# Side-chain variants of a minibinder against ferrous iron transport protein A

The minibinder covers a patch of strands and adjoining loops on ferrous iron transport protein A from Nocardioides. This surface combines tryptophan, tyrosine and histidine rings with small nonpolar side chains and positively charged arginines. All structures and binding effects described here come from computational prediction, not from experiment.

Target sequence: MDEGTVETVSIAQLEPGDVVTLPGVPGRCRIQVARSAVPGVVWLYVADAVTGVRRRGHVALPLHQDVTRHGAAPAPRGRAPEDT

Starting binder: SKKELTRLVKKELEKAKAKKAKEIRKLFAQMKAAGKDSSKKVKIYEKLKKIYEAAIDEVIKKLKKAGVKASDDEIFRTGDEIFFEDFKKEMSQ

Predicted starting complex, target first:
């Protein structure tokens, strides 16, 4: 009841705060920043989801690469409403 | 200051990159030639990343030796940001 879902998603669907398992990276990672300088390649800046230690540099993966997303909590309640 | 750190890192990174300038130019050209093939782009990109990260490691050593008060992680992050901006600039041409 604590983690919600485990699902397969593409790199394109990732958002900051998501906890994922990435190919070639041991353990679960928390997405800090996801950005792209080149169409089809995403730069992921991550921290270890357990220790909080930030991985040096970035992990580059194809936009359509499938990864596992772990137990995202339901959308936060009480956060500021949508910017309008 | 963050502005001063960025300026120092950019200056030293340009010197370190110059050692591999020909290879860097070749890899960017290959990246452009790859078109929409994301798998090929990632493979070429990994070579660029290795060159840039080695250059950033060299910059870390130089700045730490010069007494610059920034952590290795902070310098590396600054260099990585410059790499991202170089990449955007080169690929938008």
């Amino acid at each position: 009841m604590d983690e919600g879902t485990v699902e397969t998603v593409s790199i394109a669907q990732l958002e900051p705060g998501d906890v994922v398992t990435l190919p070639g990276v041991p353990g679960r990672c928390r997405i800090q920043v996801a950005r792209s300088a080149v169409p089809g390649v995403v730069w992921l800046y991550v921290a270890d989801a357990v220790t909080g230690v930030r991985r040096r540099g970035h992990v580059a993966l194809p936009l359509h690469q499938d990864v596992t997303r772990h137990g995202a909590a339901p959308a936060p309640r009480g956060r500021a409403p949508e910017d309008t | 200051s963050k502005k001063e750190l960025t300026r120092l890192v950019k200056k030293e990174l340009e010197k370190a990159k110059a050692k591999k300038a020909k290879e860097i130019r070749k890899l960017f050209a290959q990246m452009k030639a790859a078109g929409k093939d994301s798998s090929k782009k990632v493979k070429i990109y990994e070579k660029l990343k290795k060159i840039y990260e080695a250059a950033i490691d060299e910059v870390i050593k130089k700045l730490k030796k010069a007494g610059v008060k920034a952590s290795d992680d902070e310098i590396f992050r600054t260099g990585d940001e410059i790499f991202f901006e170089d990449f955007k600039k080169e690929m938008s041409q």

The binder meets the target through its second and third helices. Each step makes one edit to the parent, the best design up to that point.

## 1. p.Phe84Asp

Binder Phe84, in helix 3, rests against target Arg35, Ser36, Ala37 and Trp43. With p.Phe84Asp, predicted binding falls sharply, and the parent is kept. The variant cannot be placed reliably on the target, so its contacts are unknown. A short, charged side chain is probably a poor substitute for a ring on this partly nonpolar surface.

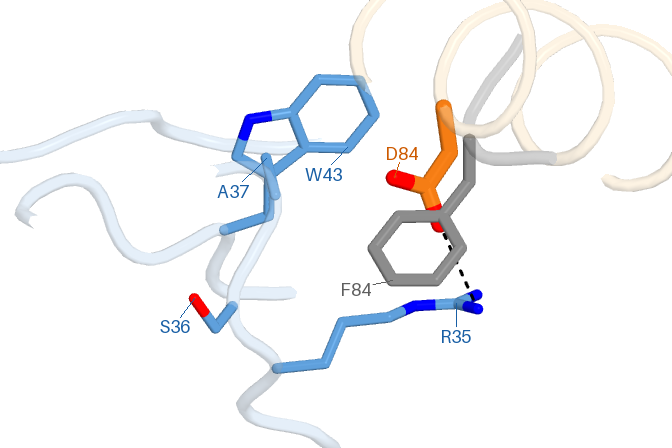
The p.Phe84Asp site, with the old side chain in gray, the new one in orange, and target Arg35, Ser36, Ala37 and Trp43 in blue. Each close-up shows one of several predicted models, with close polar atoms joined by dashes; the description keeps to bonds found in a majority of the models.

## 2. p.Lys49Leu

Binder Lys49, in helix 2, donates a hydrogen bond to the backbone of target His58. Predicted affinity for the p.Lys49Leu variant stays about the same, and the parent stands. Leucine only grazes His58, which suggests that the hydrogen bond itself is dispensable.

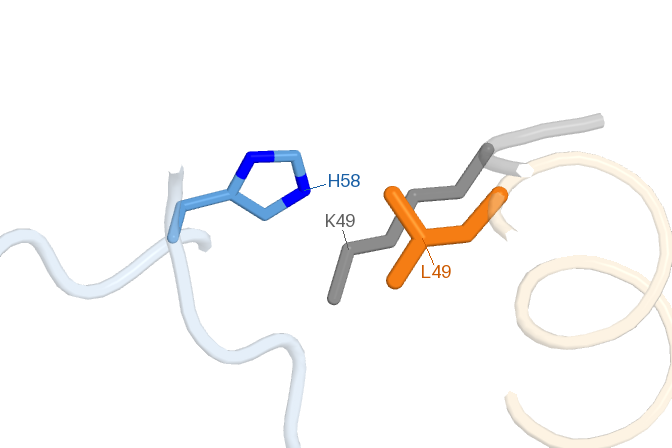
The p.Lys49Leu edit beside target His58.

## 3. p.Phe83Met

Binder Phe83, in helix 3, lies against target Trp43 and His58. The p.Phe83Met variant is predicted to bind far more tightly and becomes the parent.

Methionine touches the same two residues. Elsewhere, binder Met31 reaches target Val38 and binder Ser38 hydrogen-bonds to the backbone of target Gly40, while binder Phe87 leaves target Ala37. The flexible side chain may fit the target's rings better than a rigid phenyl group, letting the binder settle differently.

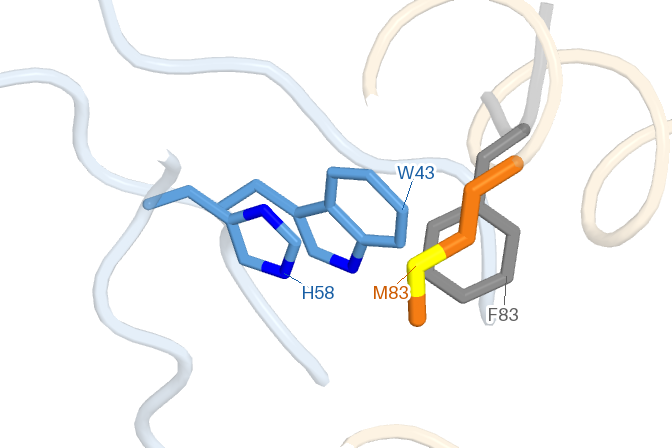
The p.Phe83Met edit with target Trp43 and His58.

## 4. p.Val42Leu

Binder Val42, in helix 2, meets a nonpolar patch formed by target Val41, Leu61 and Pro62. The p.Val42Leu edit has no net effect on modelled binding and is not retained.

Leucine keeps Val41 and Pro62 but loses Leu61. Binder Asp73 gains a salt bridge to target Arg56, while binder Ser38 loses its hydrogen bond to target Gly40. These changes may offset one another.

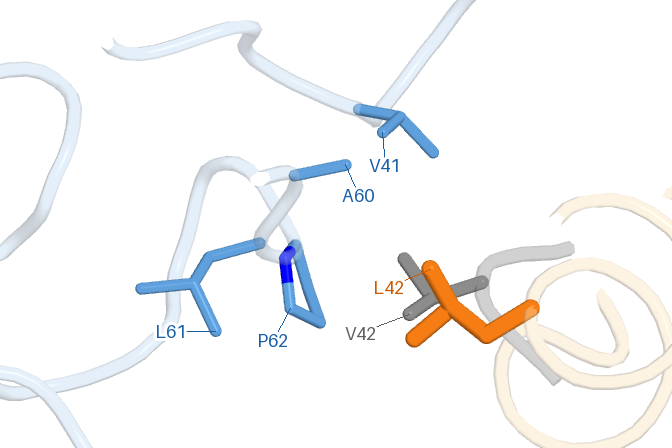
The p.Val42Leu edit with target Val41, Ala60, Leu61 and Pro62.

## 5. p.Lys40Glu

Binder Lys40, in helix 2, has no consistent partner on the target. Under p.Lys40Glu, the predicted interface is neither stronger nor weaker, so the parent remains. Glutamate also finds no partner, which probably explains why the charge reversal is tolerated.

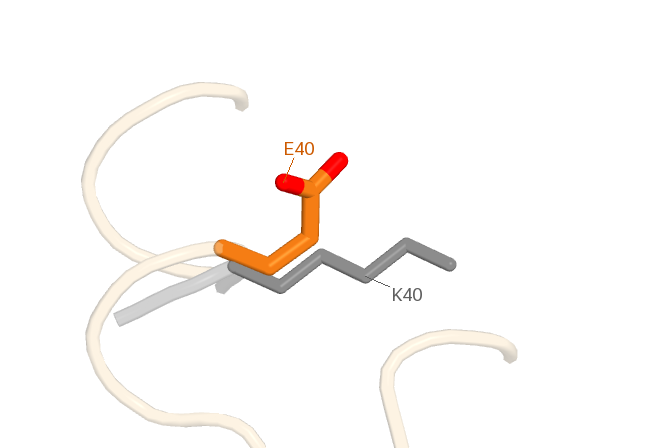
The p.Lys40Glu edit, with no target residue near enough to draw.

## 6. p.Glu81Asp

Binder Glu81, in helix 3, forms a salt bridge with target Arg35. For predicted binding, p.Glu81Asp is neutral, and it is not carried forward. Aspartate preserves the bridge, so either length of acidic side chain appears to serve.

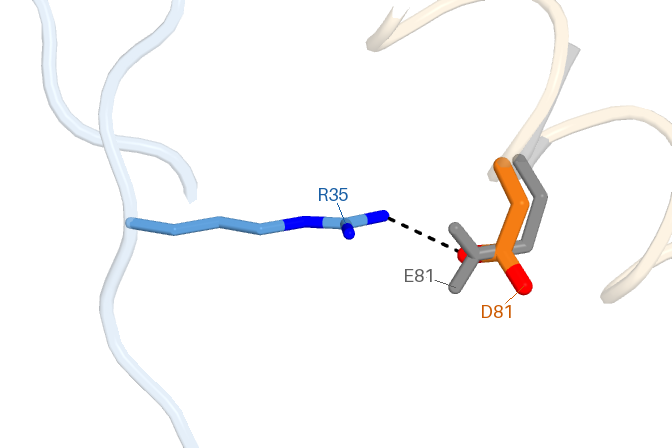
The p.Glu81Asp edit beside target Arg35.

## 7. p.Glu81Phe

The p.Glu81Phe edit replaces the same acidic partner of target Arg35 with an aromatic ring. Computed binding goes down, and the parent is kept. Phenylalanine only brushes the arginine. Together with the aspartate result, this points to negative charge as the useful property here.

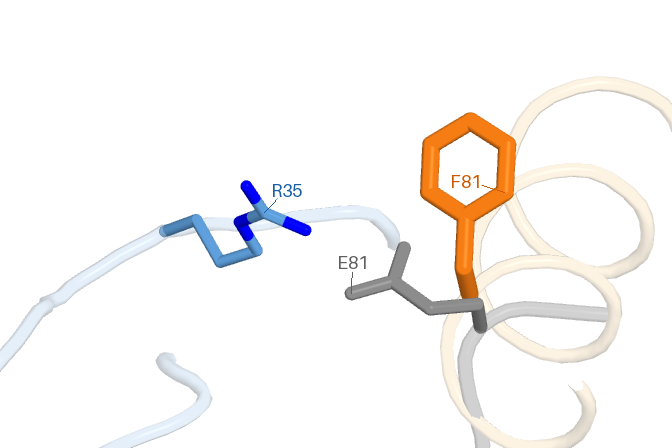
The p.Glu81Phe edit beside target Arg35.

## 8. p.Asp57Gln

Binder Asp57, in helix 2, makes a salt bridge to target Arg56. Predicted affinity for p.Asp57Gln is essentially unchanged, and the parent stands. Glutamine makes only marginal contact, but binder Asp73 now pairs with Arg56 and may compensate.

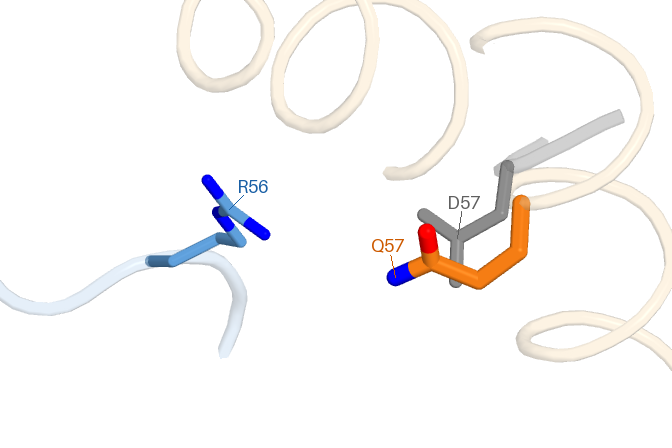
The p.Asp57Gln edit beside target Arg56.

## 9. p.Phe84Glu

The p.Phe84Glu edit puts a carboxylate in place of the binder ring that spans target Arg35, Ser36, Ala37 and Trp43. The variant is predicted to bind far less tightly than the parent and is set aside.

Glutamate still touches Arg35 and Trp43 and forms a salt bridge with the arginine. However, it loses Ser36 and Ala37, and binder Asp80 no longer rests against target Tyr45. The added charge pair apparently cannot replace the ring's broad coverage.

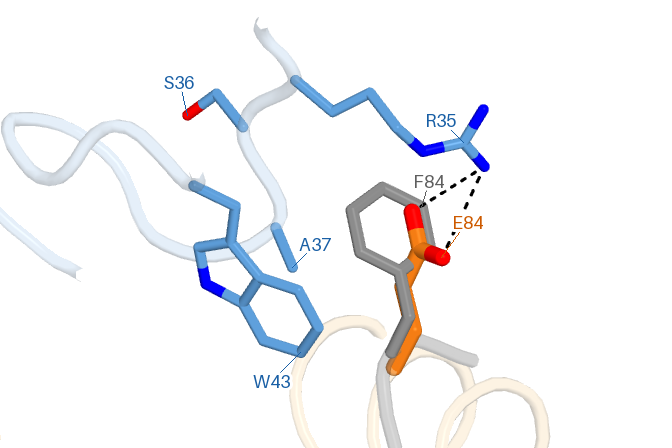
The p.Phe84Glu edit with target Arg35, Ser36, Ala37 and Trp43.

## 10. p.Met91Ile

Binder Met91, near the end of helix 3, leans on Val38 in a target loop. The p.Met91Ile edit brings no net change in predicted binding, so methionine stays. Isoleucine keeps the contact, suggesting that either nonpolar shape suits this spot.

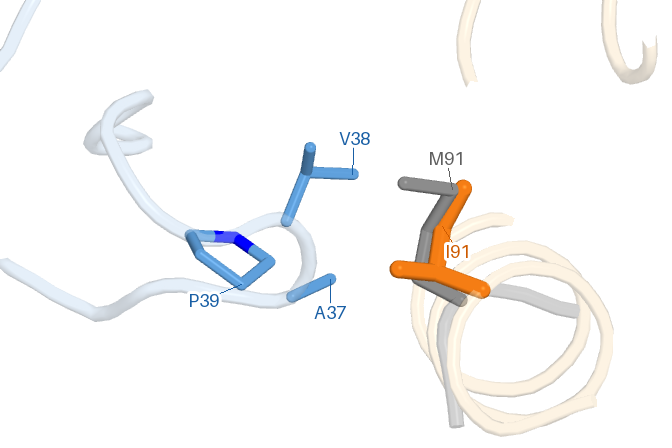
The p.Met91Ile edit with target Ala37, Val38 and Pro39.

## 11. p.Phe76Glu

Binder Phe76, in helix 3, lies along target Arg56 and Gly57. Under p.Phe76Glu, the modelled interface is about as strong as before, and the parent remains. Glutamate stays against Arg56 and hydrogen-bonds to the Gly57 backbone, plausibly trading ring packing for a polar contact of similar value.

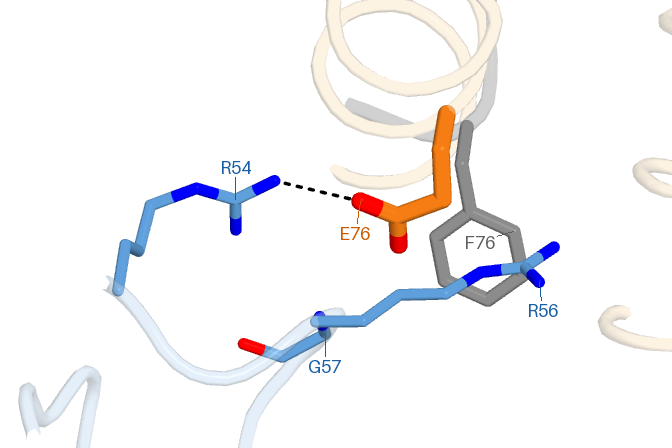
The p.Phe76Glu edit with target Arg54, Arg56 and Gly57.

## 12. p.Arg77Asp

Binder Arg77, in helix 3, has no persistent target contact in the parent, although it lies near target Arg54 in the starting design. For predicted binding, p.Arg77Asp is beneficial, and the variant becomes the parent.

Aspartate forms a salt bridge with Arg54, and binder Asp73 gains one with target Arg56. Reversing the charge probably turns repulsion into attraction along this basic loop.

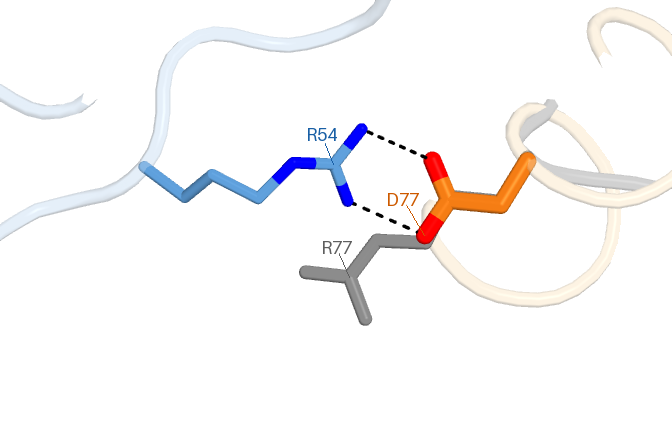
The p.Arg77Asp edit beside target Arg54.

## 13. p.Asp77Val

The p.Asp77Val edit exchanges the binder's new salt-bridge partner for target Arg54 for a small nonpolar residue. Predicted binding declines, so aspartate stays. Valine makes no lasting target contact. This suggests that the acid contributes in its own right, beyond removing a positive charge.

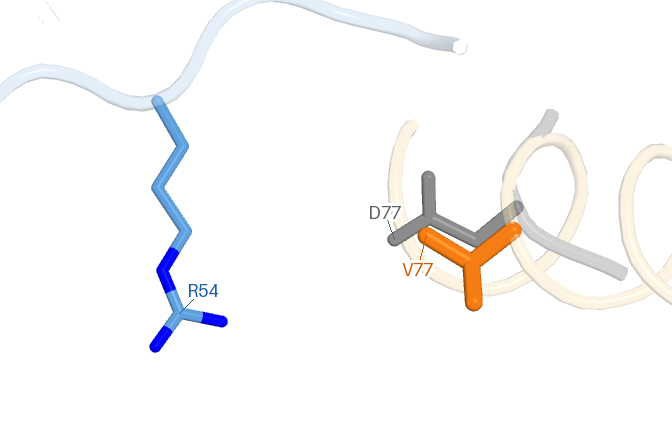
The p.Asp77Val edit beside target Arg54.

## 14. p.Lys49Thr

Binder Lys49 still hydrogen-bonds to the backbone of target His58. Predicted affinity for p.Lys49Thr goes down, and lysine is retained.

Threonine has no stable target contact. Along helix 2, binder Ser38, Lys41 and Val42 lose touch with target Pro62, Val41 and Leu61, respectively. Because leucine gives up the same hydrogen bond without a clear penalty, the likelier cause is that short, β-branched threonine alters how the helix sits.

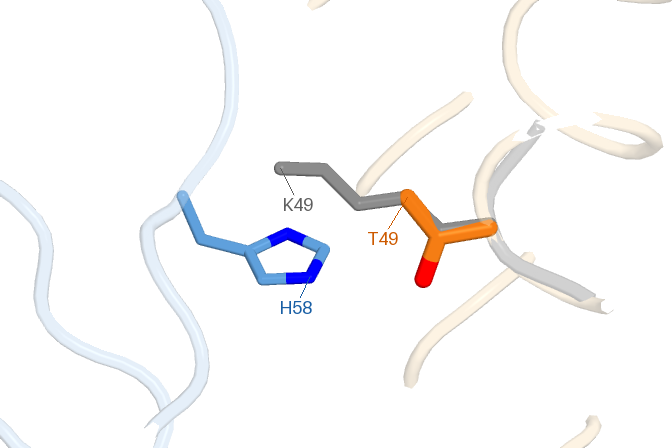
The p.Lys49Thr edit beside target His58.

## 15. p.Phe87Val

Binder Phe87, in helix 3, contacts target Val38 and Trp43. The p.Phe87Val variant is expected to bind more tightly than the parent and replaces it.

Valine sits against target Ala37 instead. Binder Lys49 gains packing against target His58, while binder Met83 loses that contact and binder Met31 leaves target Val38. A smaller side chain may relieve crowding, but these mixed changes do not clearly explain the gain.

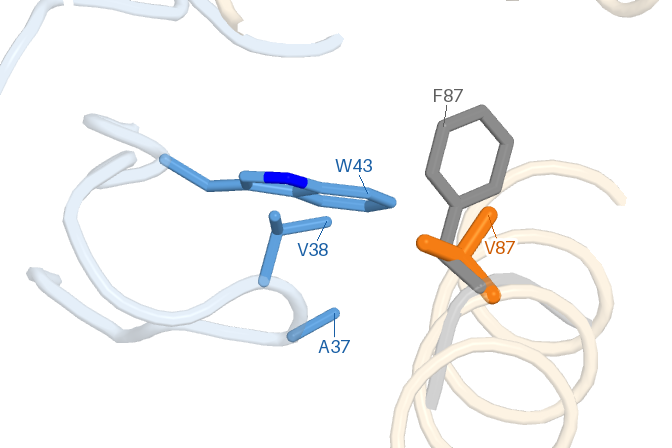
The p.Phe87Val edit with target Ala37, Val38 and Trp43.

## 16. p.Phe84Met

The p.Phe84Met edit gives the binder a flexible nonpolar chain where its ring covers target Arg35, Ser36, Ala37 and Trp43. A large impairment of predicted binding follows, and the parent is kept.

Methionine reaches only Arg35 and Trp43. Binder Asp80 also loses its salt bridge to Arg35, and binder Met83 separates from Trp43. Nonpolar character alone seems insufficient, and all three substitutions here suggest a need for the broad, flat ring.

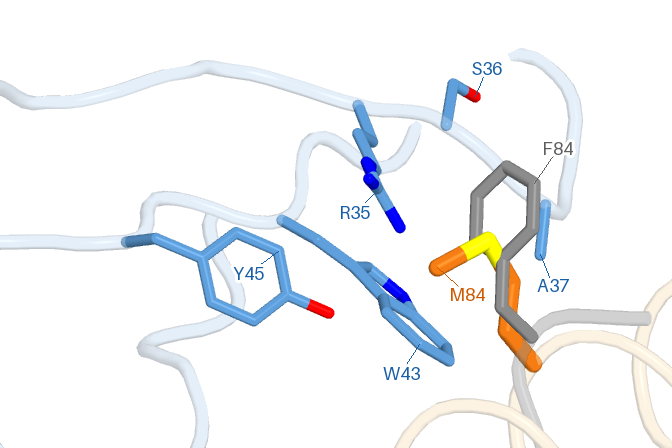
The p.Phe84Met edit with target Arg35, Ser36, Ala37, Trp43 and Tyr45.

## The best design and what the predictions favor

The best design carries p.Phe83Met, p.Arg77Asp and p.Phe87Val. Its interface is modelled with confidence, and its predicted binding is far better than that of the starting design.

Final binder: SKKELTRLVKKELEKAKAKKAKEIRKLFAQMKAAGKDSSKKVKIYEKLKKIYEAAIDEVIKKLKKAGVKASDDEIFDTGDEIMFEDVKKEMSQ

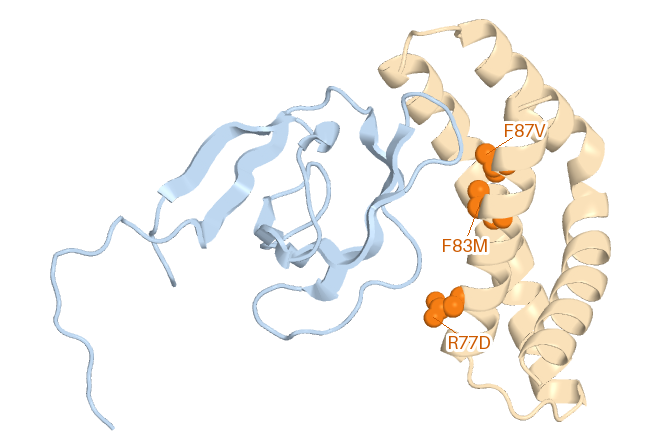
The final complex, with the target in pale blue, the binder in pale orange, and side chains that differ from the start as orange spheres.

Around target Trp43 and Ala37, the predictions favor a specific set of nonpolar shapes on the binder: phenylalanine at 84, flexible methionine at 83 and compact valine at 87. Binder position 91 accepts methionine or isoleucine against target Val38.

The target's arginines favor acidic partners, with aspartate at binder position 77 and either acid at 81. In the final model, binder Asp80 and Glu81 pair with target Arg35, and binder Asp73 with target Arg56, although the bridge from binder Asp77 to target Arg54 is not evident there. Binder positions 40, 57 and 76 tolerate the substitutions tried.

On binder helix 2, valine or leucine serves at 42, and lysine or leucine at 49. Binder Tyr45 and Asp80 both hydrogen-bond to target His58, but their importance is untested. The predictions argue against removing the ring at binder position 84, keeping phenylalanine at 83 or 87, placing threonine at 49, or replacing the acids at 77 and 81 with nonpolar residues.